Mutational analysis of a nanobody designed against Prp

The target was the ribosomal processing cysteine protease Prp from Erysipelotrichia.

Target sequence: MIKVTCEVKNSQIASLEIKGHAQSAEPGQDLVCSAVSAVTFGGLNALRNTQQNLNVEVQEGYVLITRSGEVESADEVVLTTILTQLETIARDYPKYVKILQKGKLKQ

Starting nanobody, numbered sequentially along the chain: EVQLVESGGGVVQPGGSLRLSCVASRITFSLAIMAWYRQTPGNQRDWLATILRGGNAFYADSVKGRFTVSRDNAKNTVYLQMNSLRPEDTALYYCRDIRGRYWGQGTLVTVSS

All structures and binding outcomes described here were computed, and none came from an assay.

1. Mutant T50Y came out far below the starting design in predicted affinity. The binder's T50, in CDR2, had only grazed target V56 and V58, and with tyrosine there the complex could not be modelled reliably. The ring probably needed more room than this target strand left. The mutation was dropped.

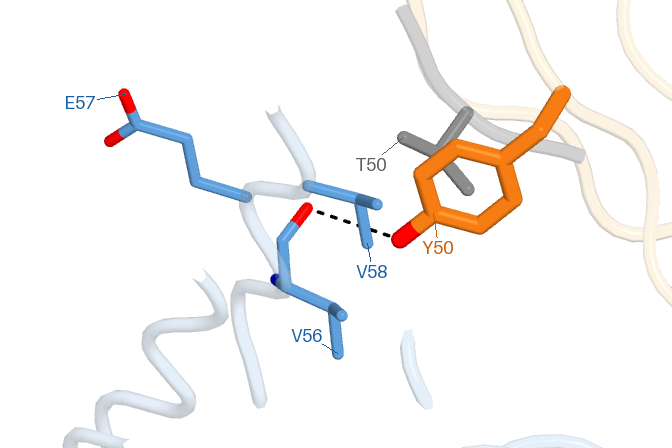
T50Y beside target V56, E57 and V58, with the old side chain gray, the new one orange and target residues blue. Dashes in these pictures mark polar contacts in a single prediction; the discussion ignores those that don't recur across predictions.

2. Judged against the starting design, L31N/Y59H conferred essentially no change in predicted binding and was not kept. Binder residue 31, in CDR1, still hydrogen-bonded to target N45 through its backbone, which requires no particular side-chain chemistry. Binder residue 59, in CDR2, merely brushed target N55 before and after.

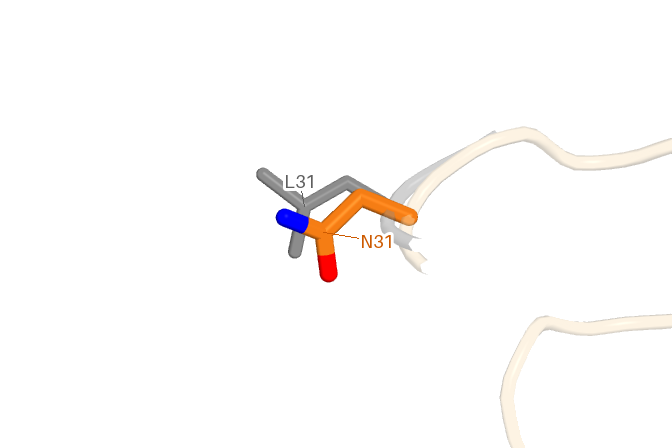
L31N, with no target residue near enough to be drawn.

3. T50S/R53K/F58P/R99Q was predicted to be roughly binding-neutral. In a shifted pose, binder S50 hydrogen-bonded to the backbone of target V58, while framework Y37 ceased to. Binder F58 had lain across target N49, L54, N55 and V56, whereas proline met V56 and E57. Binder K53 and Q99 stayed against target N45 and F41, respectively. Gains and losses may have cancelled, and the starting design was retained.

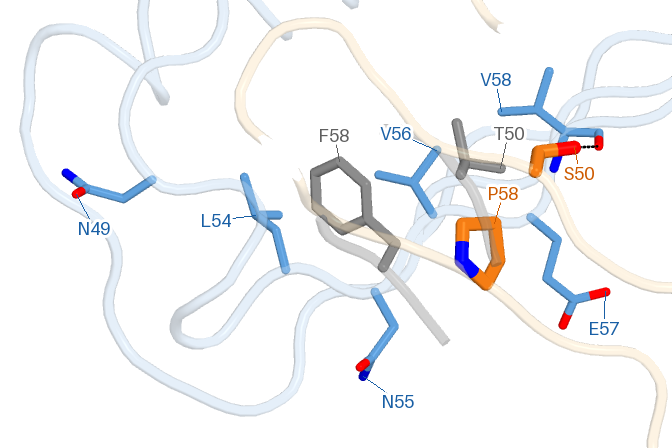
F58P and T50S with target N49 and L54 through V58.

4. The predicted binding outcome for L31W/N56D/Y59F/I98E, relative to the starting design, was a wash. Binder W31 lost the backbone bond to target N45, and F59 made no lasting contact. At binder position 56, aspartate exchanged hydrogen bonds to the backbone of target L47 and R48 for bonds to target T50. In CDR3, E98 still lay against target F41 and V58 and also reached Q59. None of these mutations was kept.

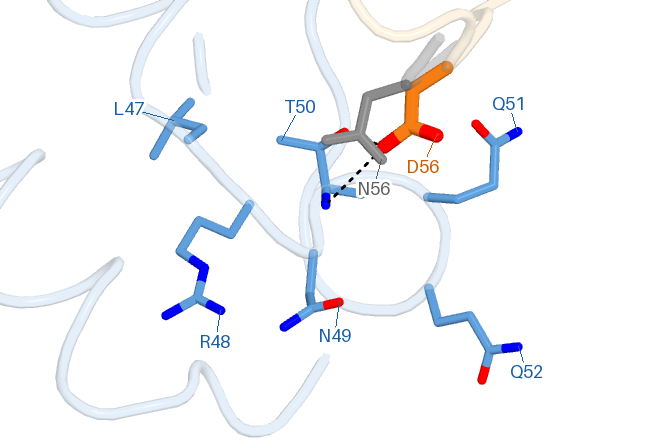
N56D alongside target residues L47 through Q52.

5. As a result of F58Q, predicted affinity was neither clearly gained nor lost. The broad contact of the binder's CDR2 ring gave way to glutamine resting on target E57. As the pose shifted, binder T50 bonded to the backbone of target V58 and binder L52 reached target V56, perhaps in compensation. Phenylalanine was retained.

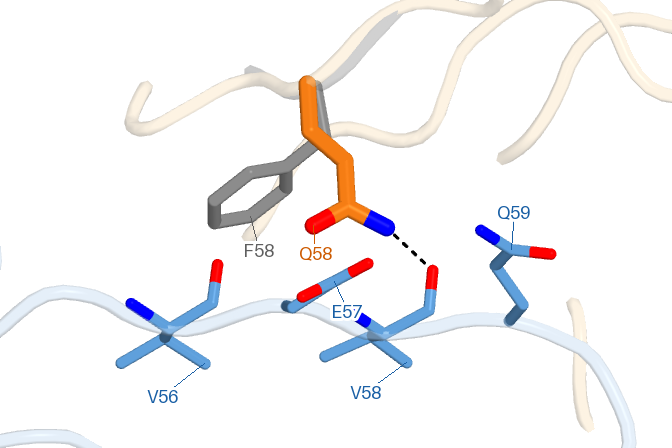
F58Q near target V56 through Q59, with the old binder superimposed on the new pose.

6. Mutant L52F/R99Y registered a drop in predicted affinity and was discarded. Binder residue 52, in CDR2, moved from target L44 to V56, while Y99 lay against target F41 as arginine had. The larger ring at 52 may have fitted poorly, but neither mutation was tested alone.

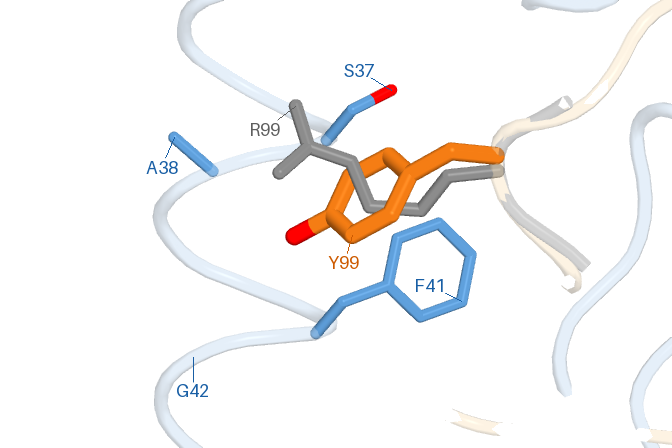
R99Y facing target S37, A38, F41 and G42.

7. Compared with the starting design, F58V/R101K left predicted binding about the same and was not adopted. Binder V58 rested on target E57, and the pose again shifted to let binder T50 bond to the backbone of target V58. In CDR3, lysine gave up only the faint contacts of R101 with target Q23 and E60.

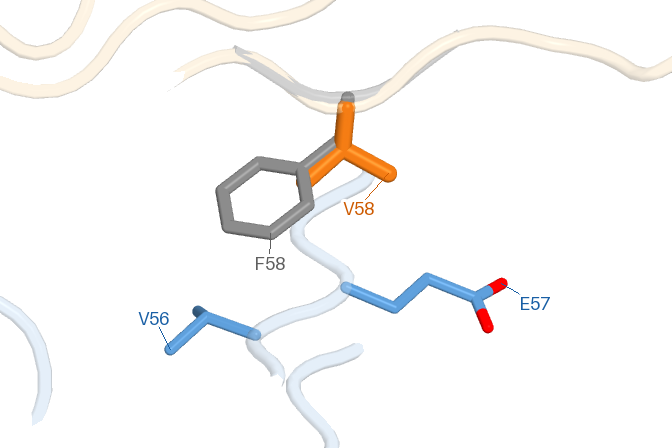
F58V near target V56 and E57, with the old binder superimposed on the new pose.

8. L52S was approximately neutral for modelled binding. Serine only skimmed target L44 and N45, where leucine had pressed against L44, but the backbone of binder A57 gained hydrogen bonds to target N49 and Q52. The hydrophobic contact thus seemed dispensable in this pose. The starting design remained the best design so far.

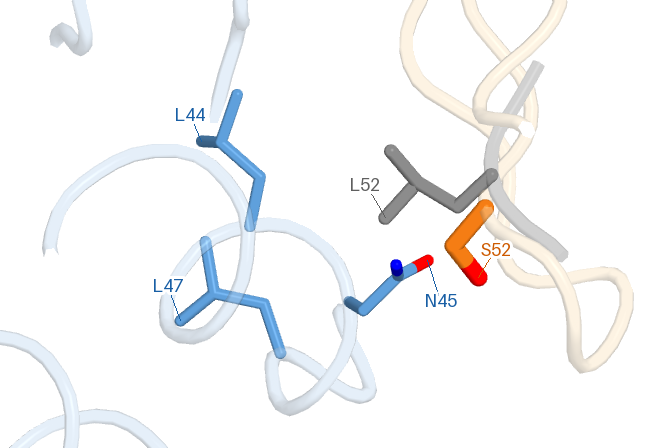
L52S beside target L44, N45 and L47.

9. For R53T/R99D, the predicted binding outcome was a gain over the starting design. The binder's arginines, in CDR2 and CDR3, had lain against target N45 and F41, whereas T53 only grazed target N45 and D99 target E60. The pose shifted, with binder L31 losing its bond to target N45 and binder I33 leaving target L44 and N45. Binder W47 and T50 now both hydrogen-bonded to the backbone of target V58. Closer engagement of this strand plausibly explained the gain, although neither mutation could be credited alone. Both were carried forward.

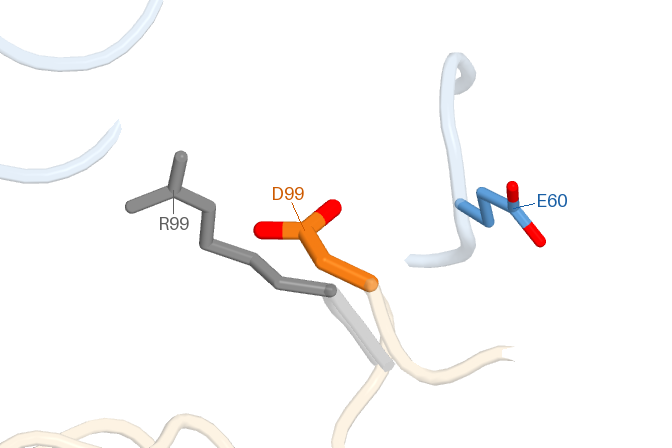
R99D near target E60, with the old binder superimposed on the new pose.

10. With L52E, much of the predicted affinity of the best design so far was lost. Binder L52 had covered L44 and N45 on the target helix, and the mutant found no dependable binding mode. Since serine had been tolerated in the earlier pose, the likely problem was burying a charge beside a leucine. The mutation was rejected.

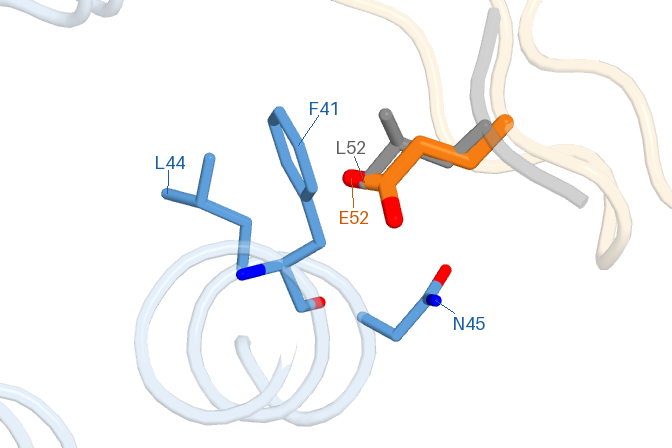
L52E placed on the earlier design's pose, near target F41, L44 and N45.

11. Mutant T53E was level with the best design so far in predicted affinity. Both side chains made only glancing contact with target N45, suggesting that this binder position was exposed enough to accommodate a charge. Threonine stayed in place.

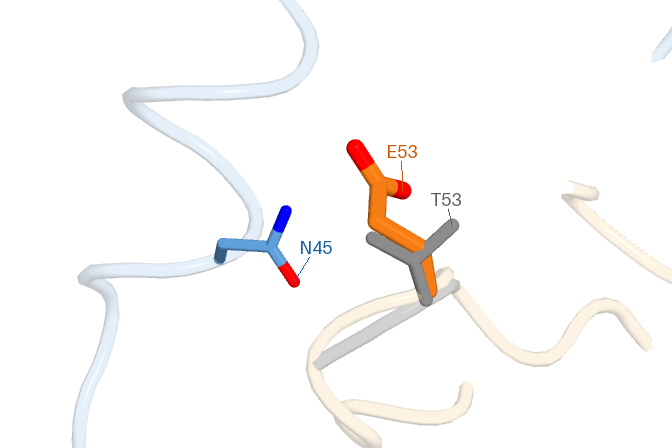
T53E next to target N45.

12. Judged against the best design so far, R96Q conferred improved predicted binding and was carried forward. Binder R96, in CDR3, had formed a salt bridge with E60 in a target loop. Glutamine hydrogen-bonded to that residue instead, while binder R101 took over the salt bridge and, with binder I98, closed against it. Removing one arginine apparently let its neighbours surround the carboxylate, perhaps by relieving crowding or repulsion within CDR3.

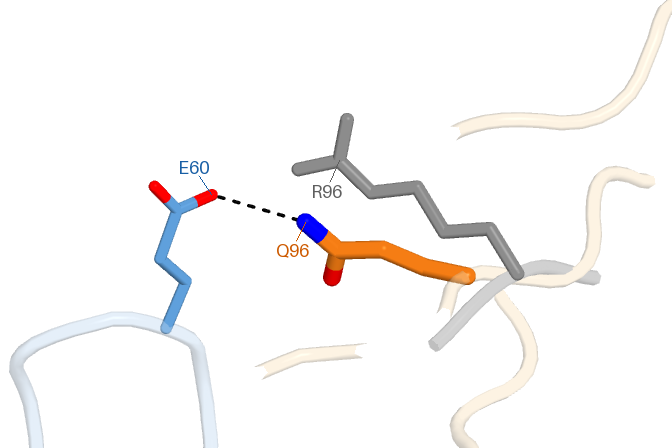
R96Q next to target E60.

13. T28D/Q96R was a loss for predicted binding and was discarded. Binder residue 28, in CDR1, had no persistent target contact in either form. The restored R96 reclaimed its salt bridge with target E60, and binder I98 and R101 lost their contacts there. This reversal pointed to position 96, although an effect of T28D could not be excluded.

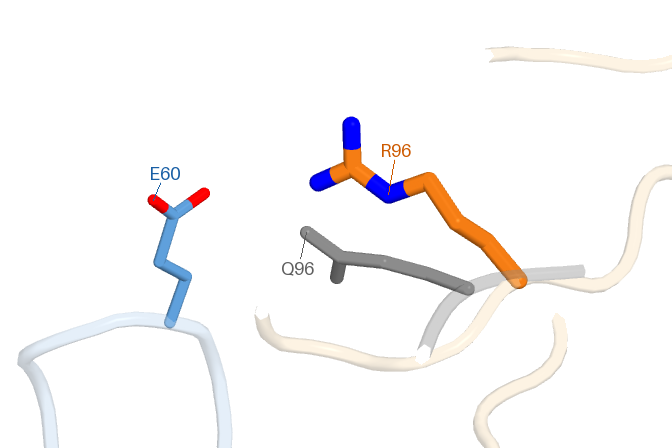
Q96R next to target E60.

14. The computed binding outcome for L52G/Q96D/I98T/D99I, against the best design so far, was a large loss. No reliable pose emerged. The mutations removed the binder leucine that covered target L44 and N45, put an acid and a smaller polar residue where Q96 and I98 had met target E60, and made position 99 hydrophobic. Lost packing and charge repulsion were plausible but inseparable causes, and the set was rejected.

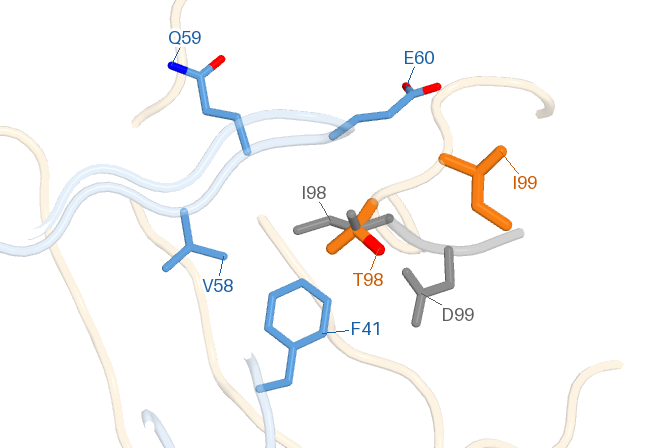
I98T and D99I placed on the earlier design's pose, near target F41, V58, Q59 and E60.

15. As a result of T50I/G55S/N56L/Q96N, predicted affinity fell steeply, and the binder could not be placed with confidence. Binder T50 had hydrogen-bonded to the backbone of target V58, and binder N56 to that of target L44, N45 and L47. Isoleucine and leucine side chains cannot make such bonds. Added bulk at binder position 55 or a shorter reach toward target E60 may also have contributed. All four mutations were dropped.

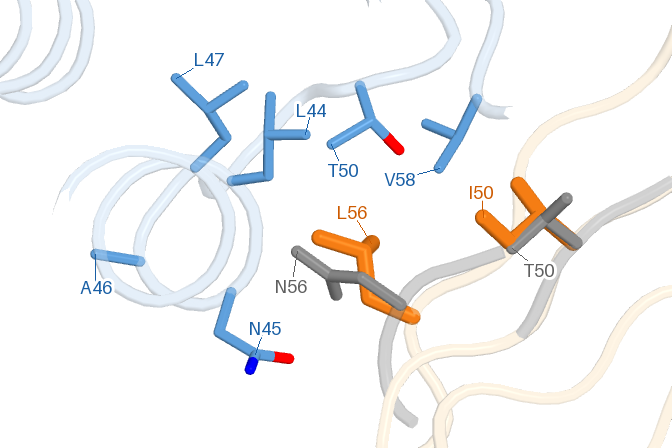
N56L and T50I placed on the earlier design's pose, near target L44 through L47, T50 and V58.

16. Mutant F58M/Y59N was sharply down in predicted affinity and was not kept. Binder F58 had nestled among target L44, T50, V56 and V58, whereas methionine met V56 and E57. Binder residue 59 lost only marginal contacts. The pose shifted, and framework W47 lost its hold on target E57 and V58. The ring at 58, replaceable in the starting pose, may have become a support for the newer one, though F58M was not tested alone.

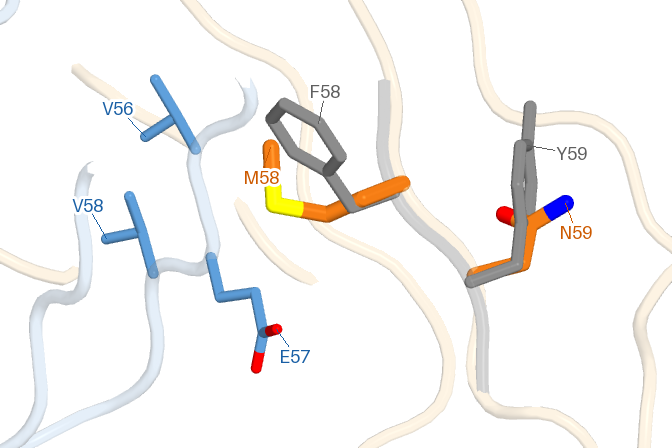
F58M and Y59N near target V56, E57 and V58, with the old binder superimposed on the new pose.

17. Relative to the best design so far, D99Q greatly diminished predicted binding and was set aside. Glutamine lay against target F41, which aspartate had scarcely reached, and binder I33 and T53 gained packing against target N45. However, binder W47 lost its packing against target V58, and binder L52 and G54 lost their respective packing and backbone bond with target N45. These indirect losses presumably outweighed the new contacts.

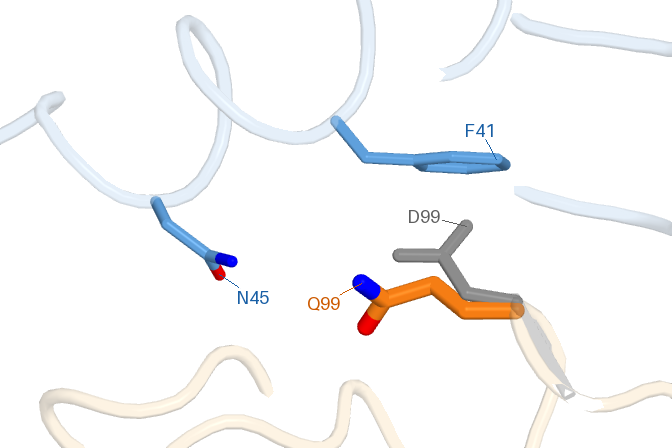
D99Q near target F41 and N45, with the old binder superimposed on the new pose.

18. T53E/G54L/I98L/D99Q was a gain for predicted binding, and all four mutations were carried forward. Binder E53 hydrogen-bonded to target N45, as T53 had by then come to do. Binder L54 kept the backbone bond to that residue and added packing against it, which binder N56 gave up. In CDR3, L98 spanned target V58, Q59 and E60, where isoleucine had met only E60, and Q99 just brushed target S37 and F41. The leucines were plausible contributors, but the contacts did not establish why D99Q, harmful alone, was tolerated here.

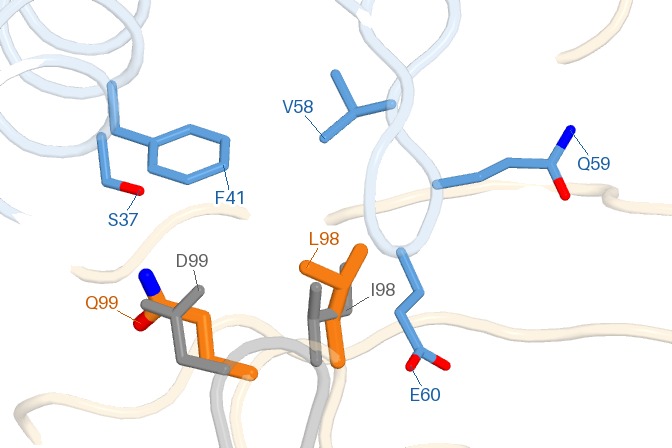
I98L and D99Q with target S37, F41, V58, Q59 and E60.

19. For E53T/L54P/Q96E/R101Q, the predicted binding outcome was a heavy loss against the best design so far. Binder E96 brought a negative charge close to target E60, while Q101 lost the salt bridge there and only grazed target A22 and Q23. Binder T53 still bonded to target N45, but P54, which has no backbone amide hydrogen, hardly reached it. In the shifted pose, binder Y37 lost its bond to target Q59, and binder N56 its bonds to target L44 and N45. Both regions probably contributed, and the mutant was rejected.

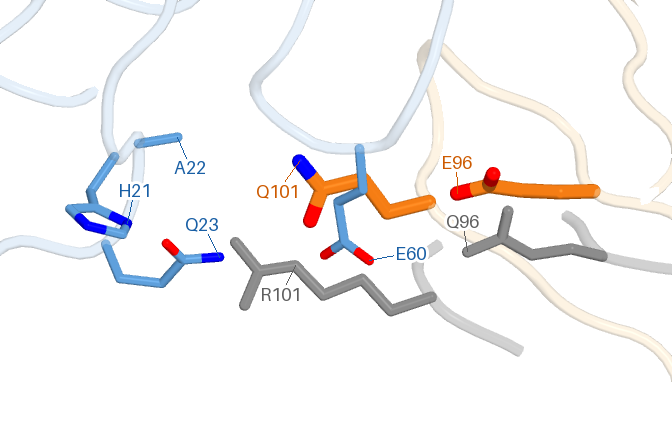
R101Q and Q96E with target H21, A22, Q23 and E60.

The best design overall was mutant 18, which differed from the start by R53E/G54L/R96Q/I98L/R99Q. Its interface was modelled with confidence, and its predicted binding was far better than that of the starting design.

Final sequence: EVQLVESGGGVVQPGGSLRLSCVASRITFSLAIMAWYRQTPGNQRDWLATILELGNAFYADSVKGRFTVSRDNAKNTVYLQMNSLRPEDTALYYCQDLQGRYWGQGTLVTVSS

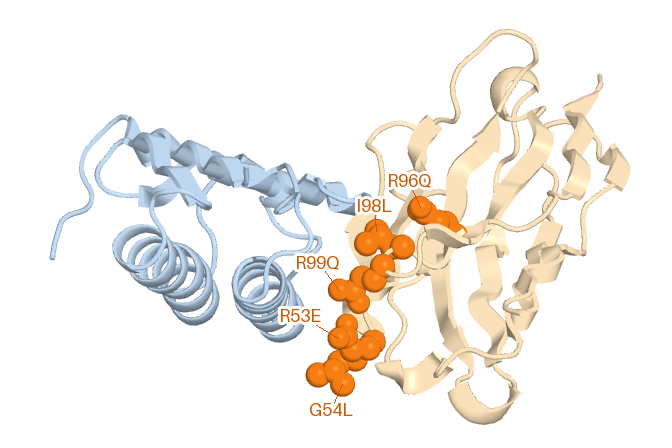
The final complex, with the target pale blue, the binder pale orange and side chains that differ from the start as orange spheres.

The predictions favored a binder that engaged three neighbouring features of Prp. Along the target strand from N55 to Q59, binder W47 and T50 hydrogen-bonded to the backbone of target V58, while framework Y37 and K64 bonded to target Q59 and N55. A small hydroxyl side chain suited binder position 50, and phenylalanine at binder position 58 bridged this strand and target L44.

At the target helix, the favored binder placed I33 against target F41, leucine at 52 over target L44 and N45, and leucine at 54 against target N45. Asparagine at binder position 56 bonded to the target backbone, and position 53 accepted threonine or glutamate. Around target E60, the models preferred a CDR3 with neutral glutamine at 96, leucine at 98 and arginine at 101 to supply the salt bridge.

The predictions disfavored tyrosine at binder position 50, glutamate at 52 and arginine at 96. Less certainly, because the mutations came in groups, they argued against an acid at 96, proline at 54, aliphatic replacements at 50 and 56, and removal of F58 or R101 in the final pose. Position 99 depended on its neighbours, and in every improved design it touched the target only lightly.